Engineer: The site on this Erythrobacteraceae superoxide dismutase family protein mixes prolines and other nonpolar side chains with charged residues and exposed backbone. How does a 64-residue minibinder cover the greasy parts while satisfying the polar ones?

The target is: MIRFAAPPALALLIAGCAALPPGGGSLGSADLRTSDGRNAGTATLVASGQGVALDVALMNVPAGTRAIHIHERGECTPPDFQSAGAHLNPEGRQHGLENPRGAHLGDLPNIEVRATGTTRARFPLPGSRESVLARIFDSSGAAVVVHQNADDNVTDPAGNAGGRIVCGVLRPS

The starting binder is: QYYNSQNYEKNFEPYARLFFGNYVDKKREEGKKDFTPTPEDEKKFRKKFKKYMKEFRKEFEESQ

The two are predicted to dock like this:
């Protein structure tokens, strides 16, 4: 009498599903709005190696080079979005990716918005996933803000970025 | 995506500086509070960071 061995590869096939959909990897998101309430797209916190990235998809945003930042308060009161407060800065640094005393955790490179008013960009955030999420989702929360001007990357406190034209509150998944 | 690929190249130095600052801060928090990076420390970090950003950019382009 011969018995059949169980197929040895079945358990390994289950473990081979490491490439999960991005939706399963969302750590938080923001619905972005313009000052007049139009849909301006989404920002999503996604896993990126051992850290976090901010994935941004814009629509209905004026074309050009625009500053984008994470702000320290999860509040987006139109039309000026001043309620979002300053740039997220838990380490007490100055503004600017090119500032030797910078940067804020919330400081990002400029985003290029296409002539269609759309763009997609992904920004790696410095620090561990746990540390970044704890700083974003503290008691004040956080917001994603797009500015009227480009960030000059050096001038404290806001890079001469001008008015706030898009805002969205980051919410944990 | 293709224009964002140009932005990654343009923004490499600002990003490298930002991530290097975080690296130094972590070293100081982990018990080397007077840690001062050498040029060799920065060179090694920048080499690894360039590799990380190349992979990060590729993953983003593939997600489009």
């Amino acid at each position: 009498m011969i018995r059949f061995a169980a197929p040895p590869a079945l358990a390994l096939l289950i473990a081979g599903c490491a490439a999960l959909p991005p939706g399963g990897g969302s750590l938080g998101s923001a619905d972005l709005r313009t000052s007049d309430g139009r849909n301006a797209g989404t920002a999503t916190l996604v896993a990126s190696g051992q850290g976090v990235a901010l994935d941004v998809a814009l629509m209905n945003v004026p074309a050009g080079t625009r500053a984008i930042h994470i702000h320290e308060r999860g509040e987006c009161t139109p039309p000026d979005f001043q309620s979002a407060g300053a740039h997220l800065n838990p380490e007490g640094r100055q503004h600017g990716l090119e500032n030797p005393r910078g940067a804020h955790l919330g400081d990002l490179p400029n985003i290029e918005v296409r002539a269609t008013g759309t763009t997609r960009a992904r920004f790696p955030l410095p620090g561990s996933r746990e540390s970044v999420l704890a700083r974003i989702f503290d008691s004040s929360g956080a917001a994603v803000v797009v500015h009227q001007n480009a960030d000059d990357n050096v001038t404290d406190p806001a890079g001469n970025a001008g008015g706030r034209i898009v805002c969205g509150v980051l919410r944990p998944s | 995506q293709y224009y964002n690929s140009q932005n990654y190249e343009k923004n490499f130095e600002p990003y490298a500086r930002l991530f290097f600052g975080n690296y130094v801060d972590k070293k100081r928090e982990e018990g080397k509070k007077d840690f001062t990076p050498t040029p060799e420390d920065e060179k090694k970090f920048r080499k690894k960071f360039k590799k990380y950003m190349k992979e990060f950019r590729k993953e983003f382009e593939e997600s489009q």

Analyst: Every structure and outcome here reflects a computed picture of the interface, and none is a laboratory measurement.

Engineer: In the binder's first helix, Y15 rests on target P109, F123 and P124, and L18 on target L97 and P126. Does Y15W with L18F enhance binding?

Analyst: No, predicted binding is essentially unaltered, so neither swap stays. W15 keeps the same partners and F18 adds target A103, H104 and L105. The binder shifts and loses contacts near its N-terminus, perhaps cancelling that gain.

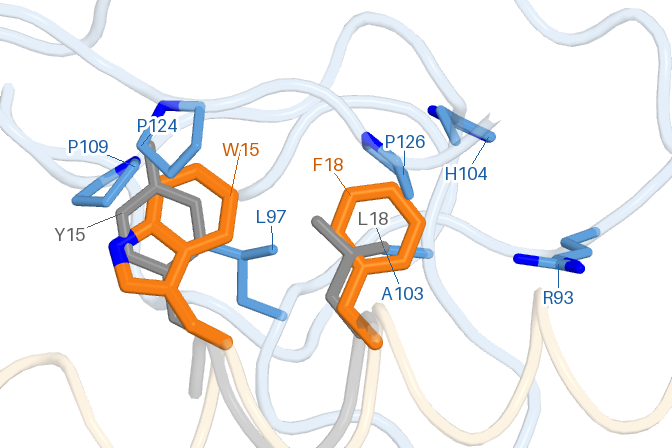
Y15W and L18F are shown near target L97, P109, P124 and P126, with old side chains gray, new ones orange and target residues blue. Throughout, dashed lines are the polar contacts of just the one model drawn; the discussion ignores those that don't recur across predictions.

Engineer: Binder N7 has no steady partner, and E29 sits near the like-charged target E91. With N7W and E29K, does the binder hold on differently?

Analyst: Yes, it is predicted to hold better, and this becomes the working design. W7 lies against target P109 and F123, while K29 approaches another like charge, target R135. Added nonpolar burial or relief of acidic repulsion could explain the gain.

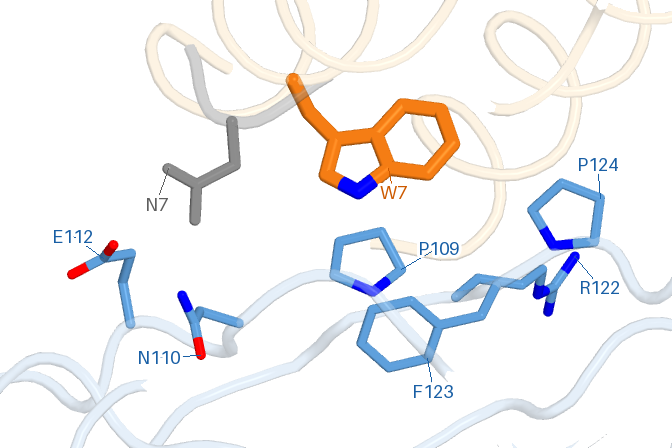
N7W is shown near target P109 and F123.

Engineer: Binder P14 touches target L97, and F19 covers target P124, L125 and P126. Do P14Y and F19W strengthen binding?

Analyst: No, predicted binding gets far weaker, and both are dropped. No reliable pose emerges. Either larger ring might crowd the interface.

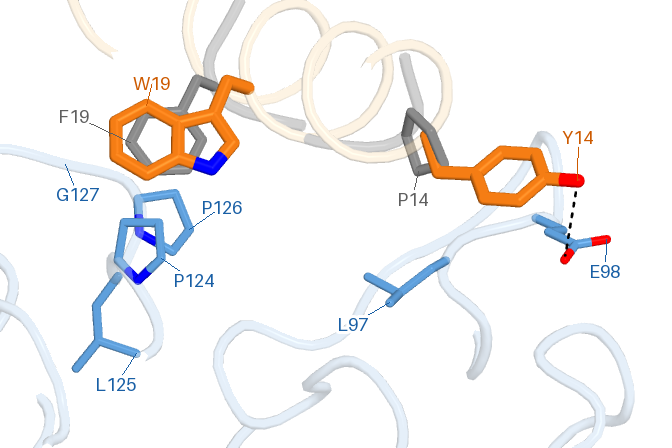
P14Y and F19W are shown with target L97 and P124 through G127.

Engineer: Y3, in the binder's opening loop, meets target E112, while L18 now touches target P126. Are Y3H and L18M beneficial?

Analyst: Yes, the prediction favors them, and both carry forward. H3 contacts target A121 and R122, hydrogen bonding to the latter's backbone. M18 reaches target L105 and P126, and binder N22 bonds to the backbone of target G127. Both backbone pairing and methionine's flexibility may help.

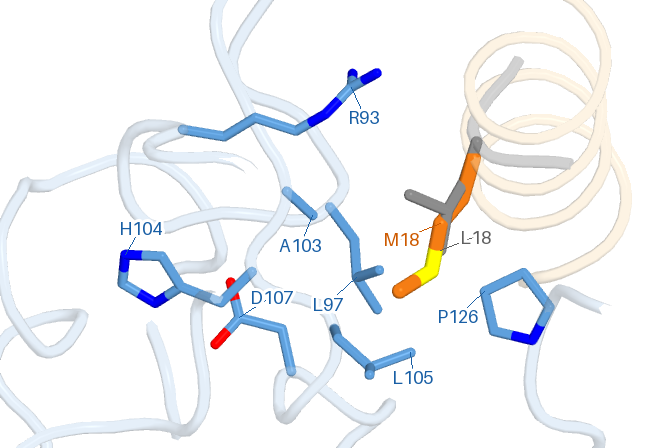
L18M is shown near target L105 and P126.

Engineer: Binder G21 grazes target R93, and the terminal Q64 grazes target R120. Do G21A and Q64A enhance binding?

Analyst: No, modelled binding is about the same, so the working design stands. A21's backbone bonds to target R93 and binder S63 to target R120, but the bond from binder N22 disappears, plausibly an even trade.

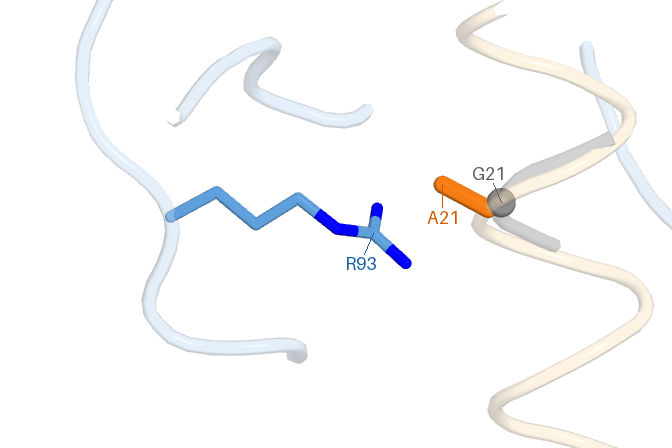
G21A is shown beside target R93.

Engineer: Binder P14 sits on target L97, Y15 on target P109 and P124, and loop residue K33 has no steady partner. Do P14Q, Y15F and K33P change the hold?

Analyst: Yes, the predicted hold improves, and all three stay. In a shifted pose, Q14 touches target L97 and P109 and hydrogen bonds to E98, F15 adds target F123, and P33 remains unengaged. Binder H3 moves its backbone bonding to target E112 and R120. Replacing proline with a polar, helix-friendly residue may help, though no swap is isolated.

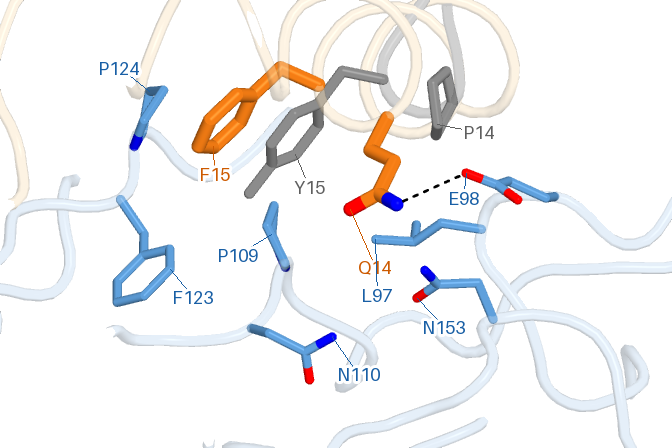
P14Q and Y15F are shown near target L97, E98, P109 and F123.

Engineer: Binder Y2 brushes target R114. In the second helix, K44 has no steady contact and K48 brushes target L10. Do Y2F, K44D and K48R strengthen binding?

Analyst: No, computed binding stays about the same, and none is kept. F2 settles against target E112, V113 and R114, while D44 and R48 find no lasting partner. Binder F56 gains target F123 but Q14 loses target P109, so the changes may offset.

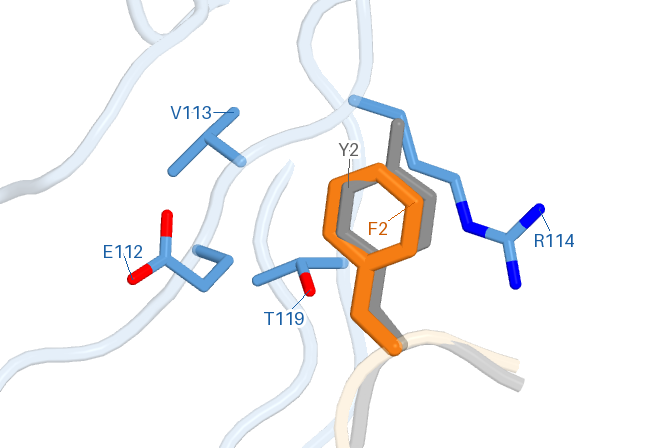
Y2F is shown near target E112, V113 and R114.

Engineer: Binder K10 skims target E112, F19 covers target P124 through P126, and F56, in the second helix, meets target A53, R122 and P124. Can K10R, F19Y and F56H be considered beneficial?

Analyst: No, they are predicted to be highly detrimental and are discarded. The binder cannot be placed with confidence. Making two packing rings more polar may penalize their burial.

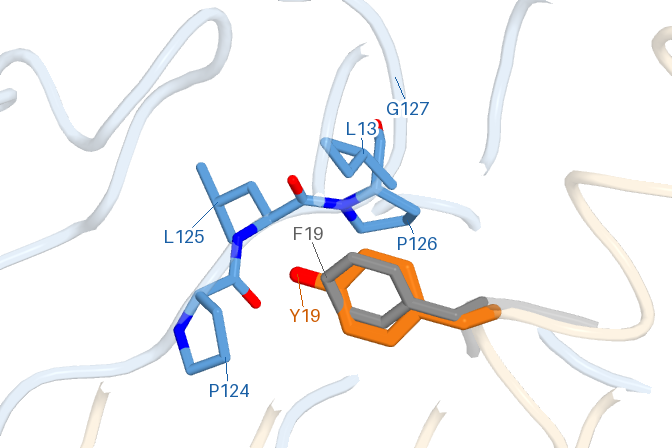
F19Y is overlaid on the earlier design's pose, near target P124 through G127.

Engineer: Binder Y23 lacks a steady partner, and E59 only grazes target C17 and L20. Do Y23W and E59L enhance binding?

Analyst: No, expected binding hardly changes, and neither stays. The pose shifts, binder Q1's backbone bonds to target R114, and binder Y52 leaves target P124. Neither new side chain engages steadily, which may explain the indifference.

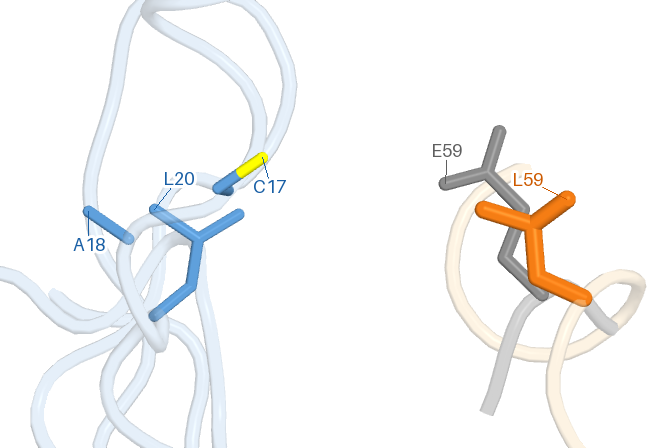
E59L is shown with target C17, A18 and L20.

Engineer: Binder R17 lightly touches target L97 and E98, and F19 still covers target P124 through P126. With R17E and F19Y, is the hold different?

Analyst: Yes, the predicted hold falls sharply, so both are dropped. There is no dependable pose. Glutamate might repel target E98, or tyrosine's hydroxyl might be buried without a partner.

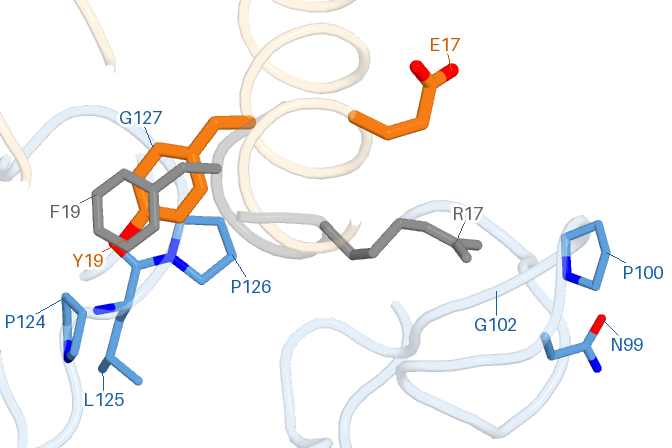
R17E and F19Y are shown with target N99, P100, G102 and P124 through G127.

Engineer: Binder N11 rests on target P109, Y23 is unengaged, and S63 skims target R122. Do N11E, Y23F and S63G strengthen binding?

Analyst: No, modelled binding gets much weaker, and the working design stands. E11 scarcely reaches target P109, F23 and G63 have no steady contacts, and binder H3 loses its bond to target E112. A charge beside proline could be costly, as could glycine in a helix.

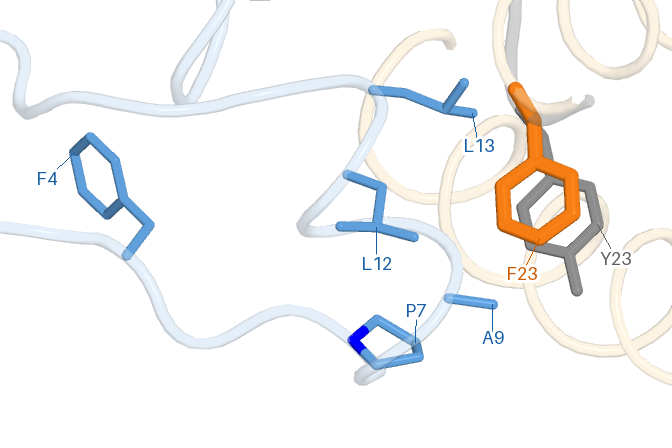
Y23F is shown with target F4, P7, A9, L12 and L13.

Engineer: Binder loop residue K32 has no lasting contact, while F60 lies on target A121 and R122. Are K32E and F60Y beneficial?

Analyst: Yes, they are predicted to help, and both join the working design. E32 stays unengaged and Y60 touches only target R122. Elsewhere, binder R17 gains bonds to the backbone of target P100 and G102, while Q14 loses target P109. The swapped residues' own contacts don't explain the gain.

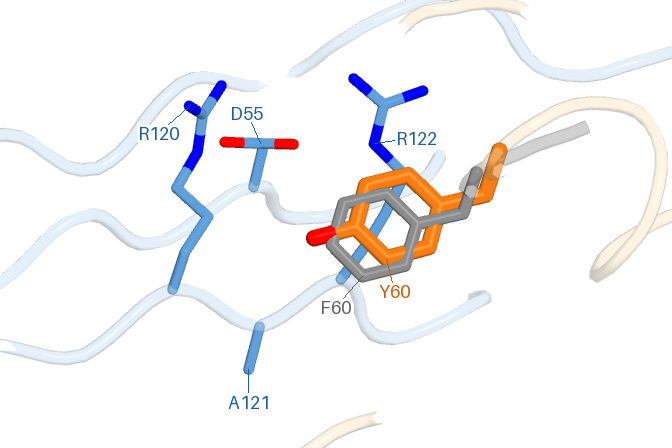
F60Y is shown near target D55, R120, A121 and R122.

Engineer: Binder F19 and F56 share target P124, with F19 extending to target L125 and P126, and F56 to target A53 and R122. Do F19I and F56I enhance binding?

Analyst: No, they greatly reduce predicted binding and are dropped. No trustworthy pose remains. Isoleucine is nonpolar too, so shape probably matters at one or both positions.

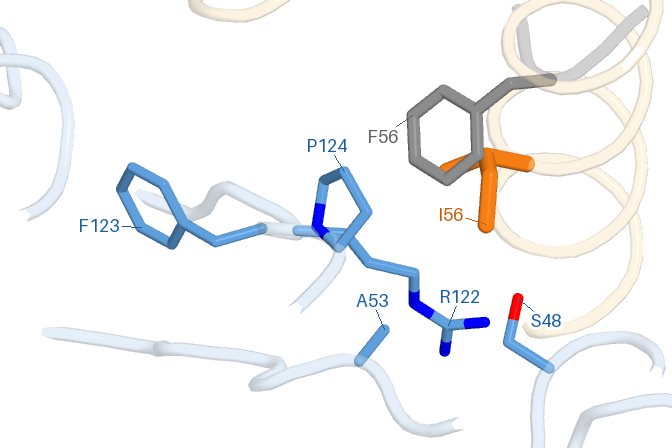
F56I is shown with target A53, R122 and P124.

Engineer: Starting from those same contacts around target P124, do F19L and F56W alter the hold?

Analyst: Yes, the binder is expected to lose much of its hold, so both phenylalanines stay. Its placement becomes uncertain. Leucine may underfill one space, or tryptophan overfill the other.

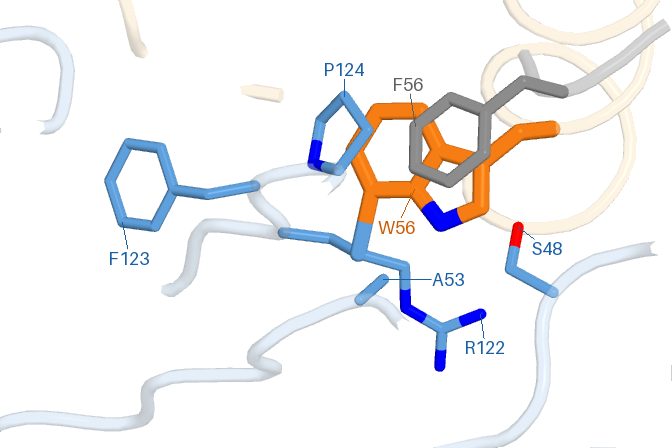
F56W is shown with target S48, A53, R122 and P124.

Engineer: Binder R17 bonds to the backbone of target N99, P100 and G102, M18 touches target L97 and P126, and F56 meets target A53, R122 and P124. Do R17L, M18S and F56M strengthen binding?

Analyst: No, computed binding is far weaker, and none carries forward. Without a credible pose, the cause is conjecture: leucine cannot make arginine's side-chain bonds, serine offers little nonpolar surface, and methionine lacks a flat ring.

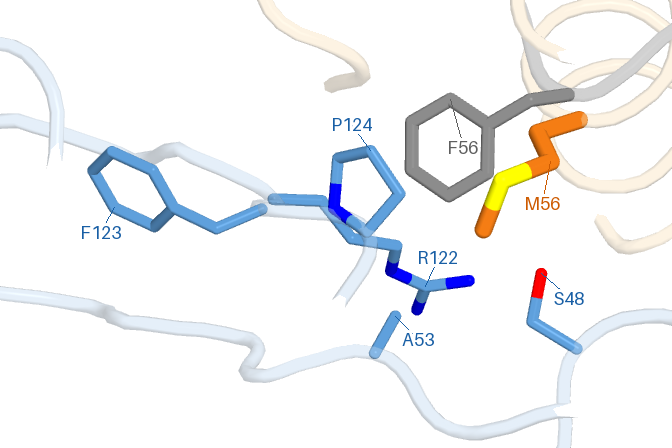
F56M is overlaid on the earlier design's pose, near target A53, R122 and P124.

Engineer: Binder R17 holds that same target loop, and Y60 leans on target R122. Can R17I and Y60Q be regarded as beneficial?

Analyst: No, the prediction is much worse, and both are discarded. Q60 still touches target R122, but I17 has no steady partner. The pose shifts, moving binder Y2 from target E112 and R114 to D55 and R120. Losing arginine's bonds is a plausible cost, though losing the ring may contribute.

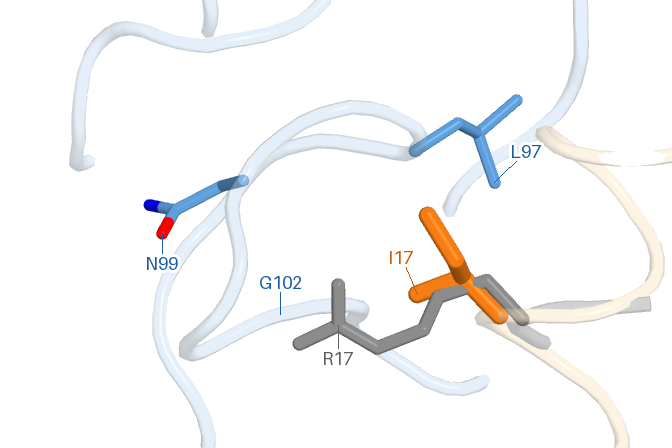
R17I is shown near target L97, N99 and G102, with the old binder overlaid on the new pose.

Engineer: Binder W7 covers target P109 and F123, and Y60 touches target R122. Do the reversions W7N and Y60F enhance binding?

Analyst: No, predicted binding drops steeply, so neither stays. F60 contacts target R120 through R122, but N7 has no steady partner, and binder Y2 and H3 lose some packing. Tryptophan may help seat the N-terminal region, although the paired swap leaves that unproven.

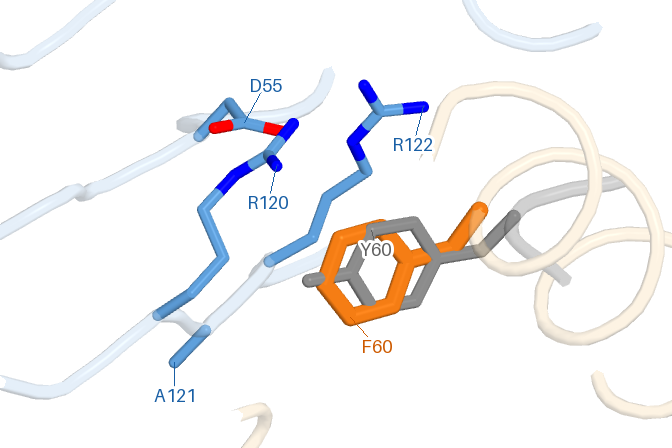
Y60F is shown near target R120, A121 and R122.

Engineer: Binder Y52 touches target P124, and F56 meets target A53, R122 and P124. With Y52R and F56W, does the binder hold differently?

Analyst: Yes, its modelled hold is far poorer, and both are dropped. R52 has no stable contact, W56 retains only target P124, and binder R17 loses its bonds to target P100 and G102. Disturbed packing here may loosen the first helix too.

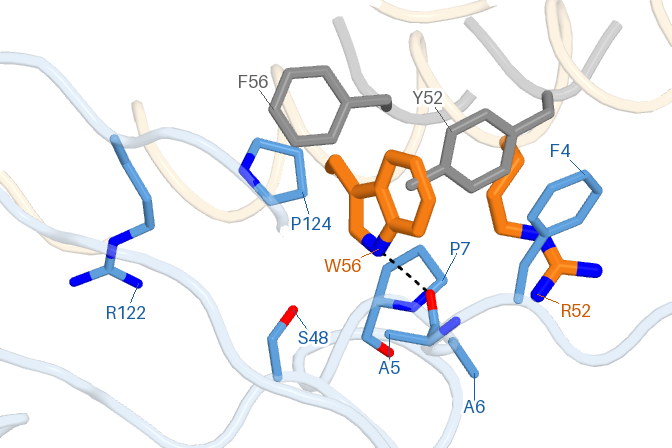
Y52R and F56W are shown with target S48, R122 and P124.

Engineer: Which design comes out best overall?

Analyst: The one carrying Y3H, N7W, P14Q, Y15F, L18M, E29K, K32E, K33P and F60Y. It is predicted to bind far better than the start, with a confidently modelled interface.

Its sequence is: QYHNSQWYEKNFEQFARMFFGNYVDKKRKEGEPDFTPTPEDEKKFRKKFKKYMKEFRKEYEESQ

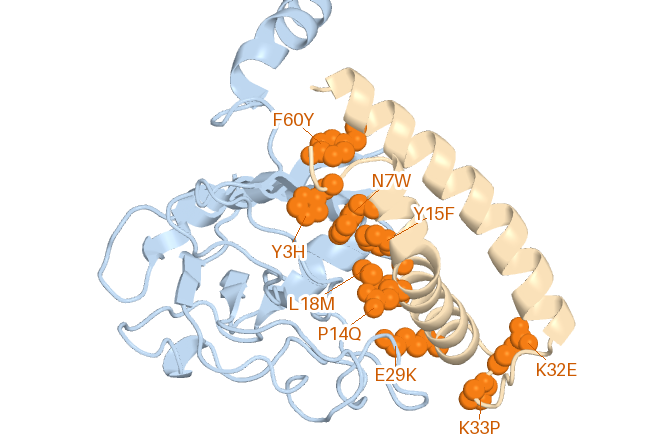
The final complex is shown with the target pale blue, the binder pale orange and side chains that differ from the start as orange spheres.

Engineer: So what does this target want from a binder?

Analyst: The predictions favor a nonpolar center: binder W7 and F15 on target P109 and F123, flexible M18 on target L97 and P126, and binder F19, Y52 and F56 around target P124. At the edges they favor hydrogen bonders, with binder H3 reaching the backbone of target E112 and R120, Q14 reaching target E98, and R17 the backbone of target N99, P100 and G102. Binder D25 and K29 pair with the opposite charges of target R93 and E91, and binder Y60 lays its ring on target R122.

They disfavor designs that replace binder F19 or F56, even with other rings, that remove R17 or W7, or that put an acid at position 11. Because the swaps always come in groups, each position's role remains an inference.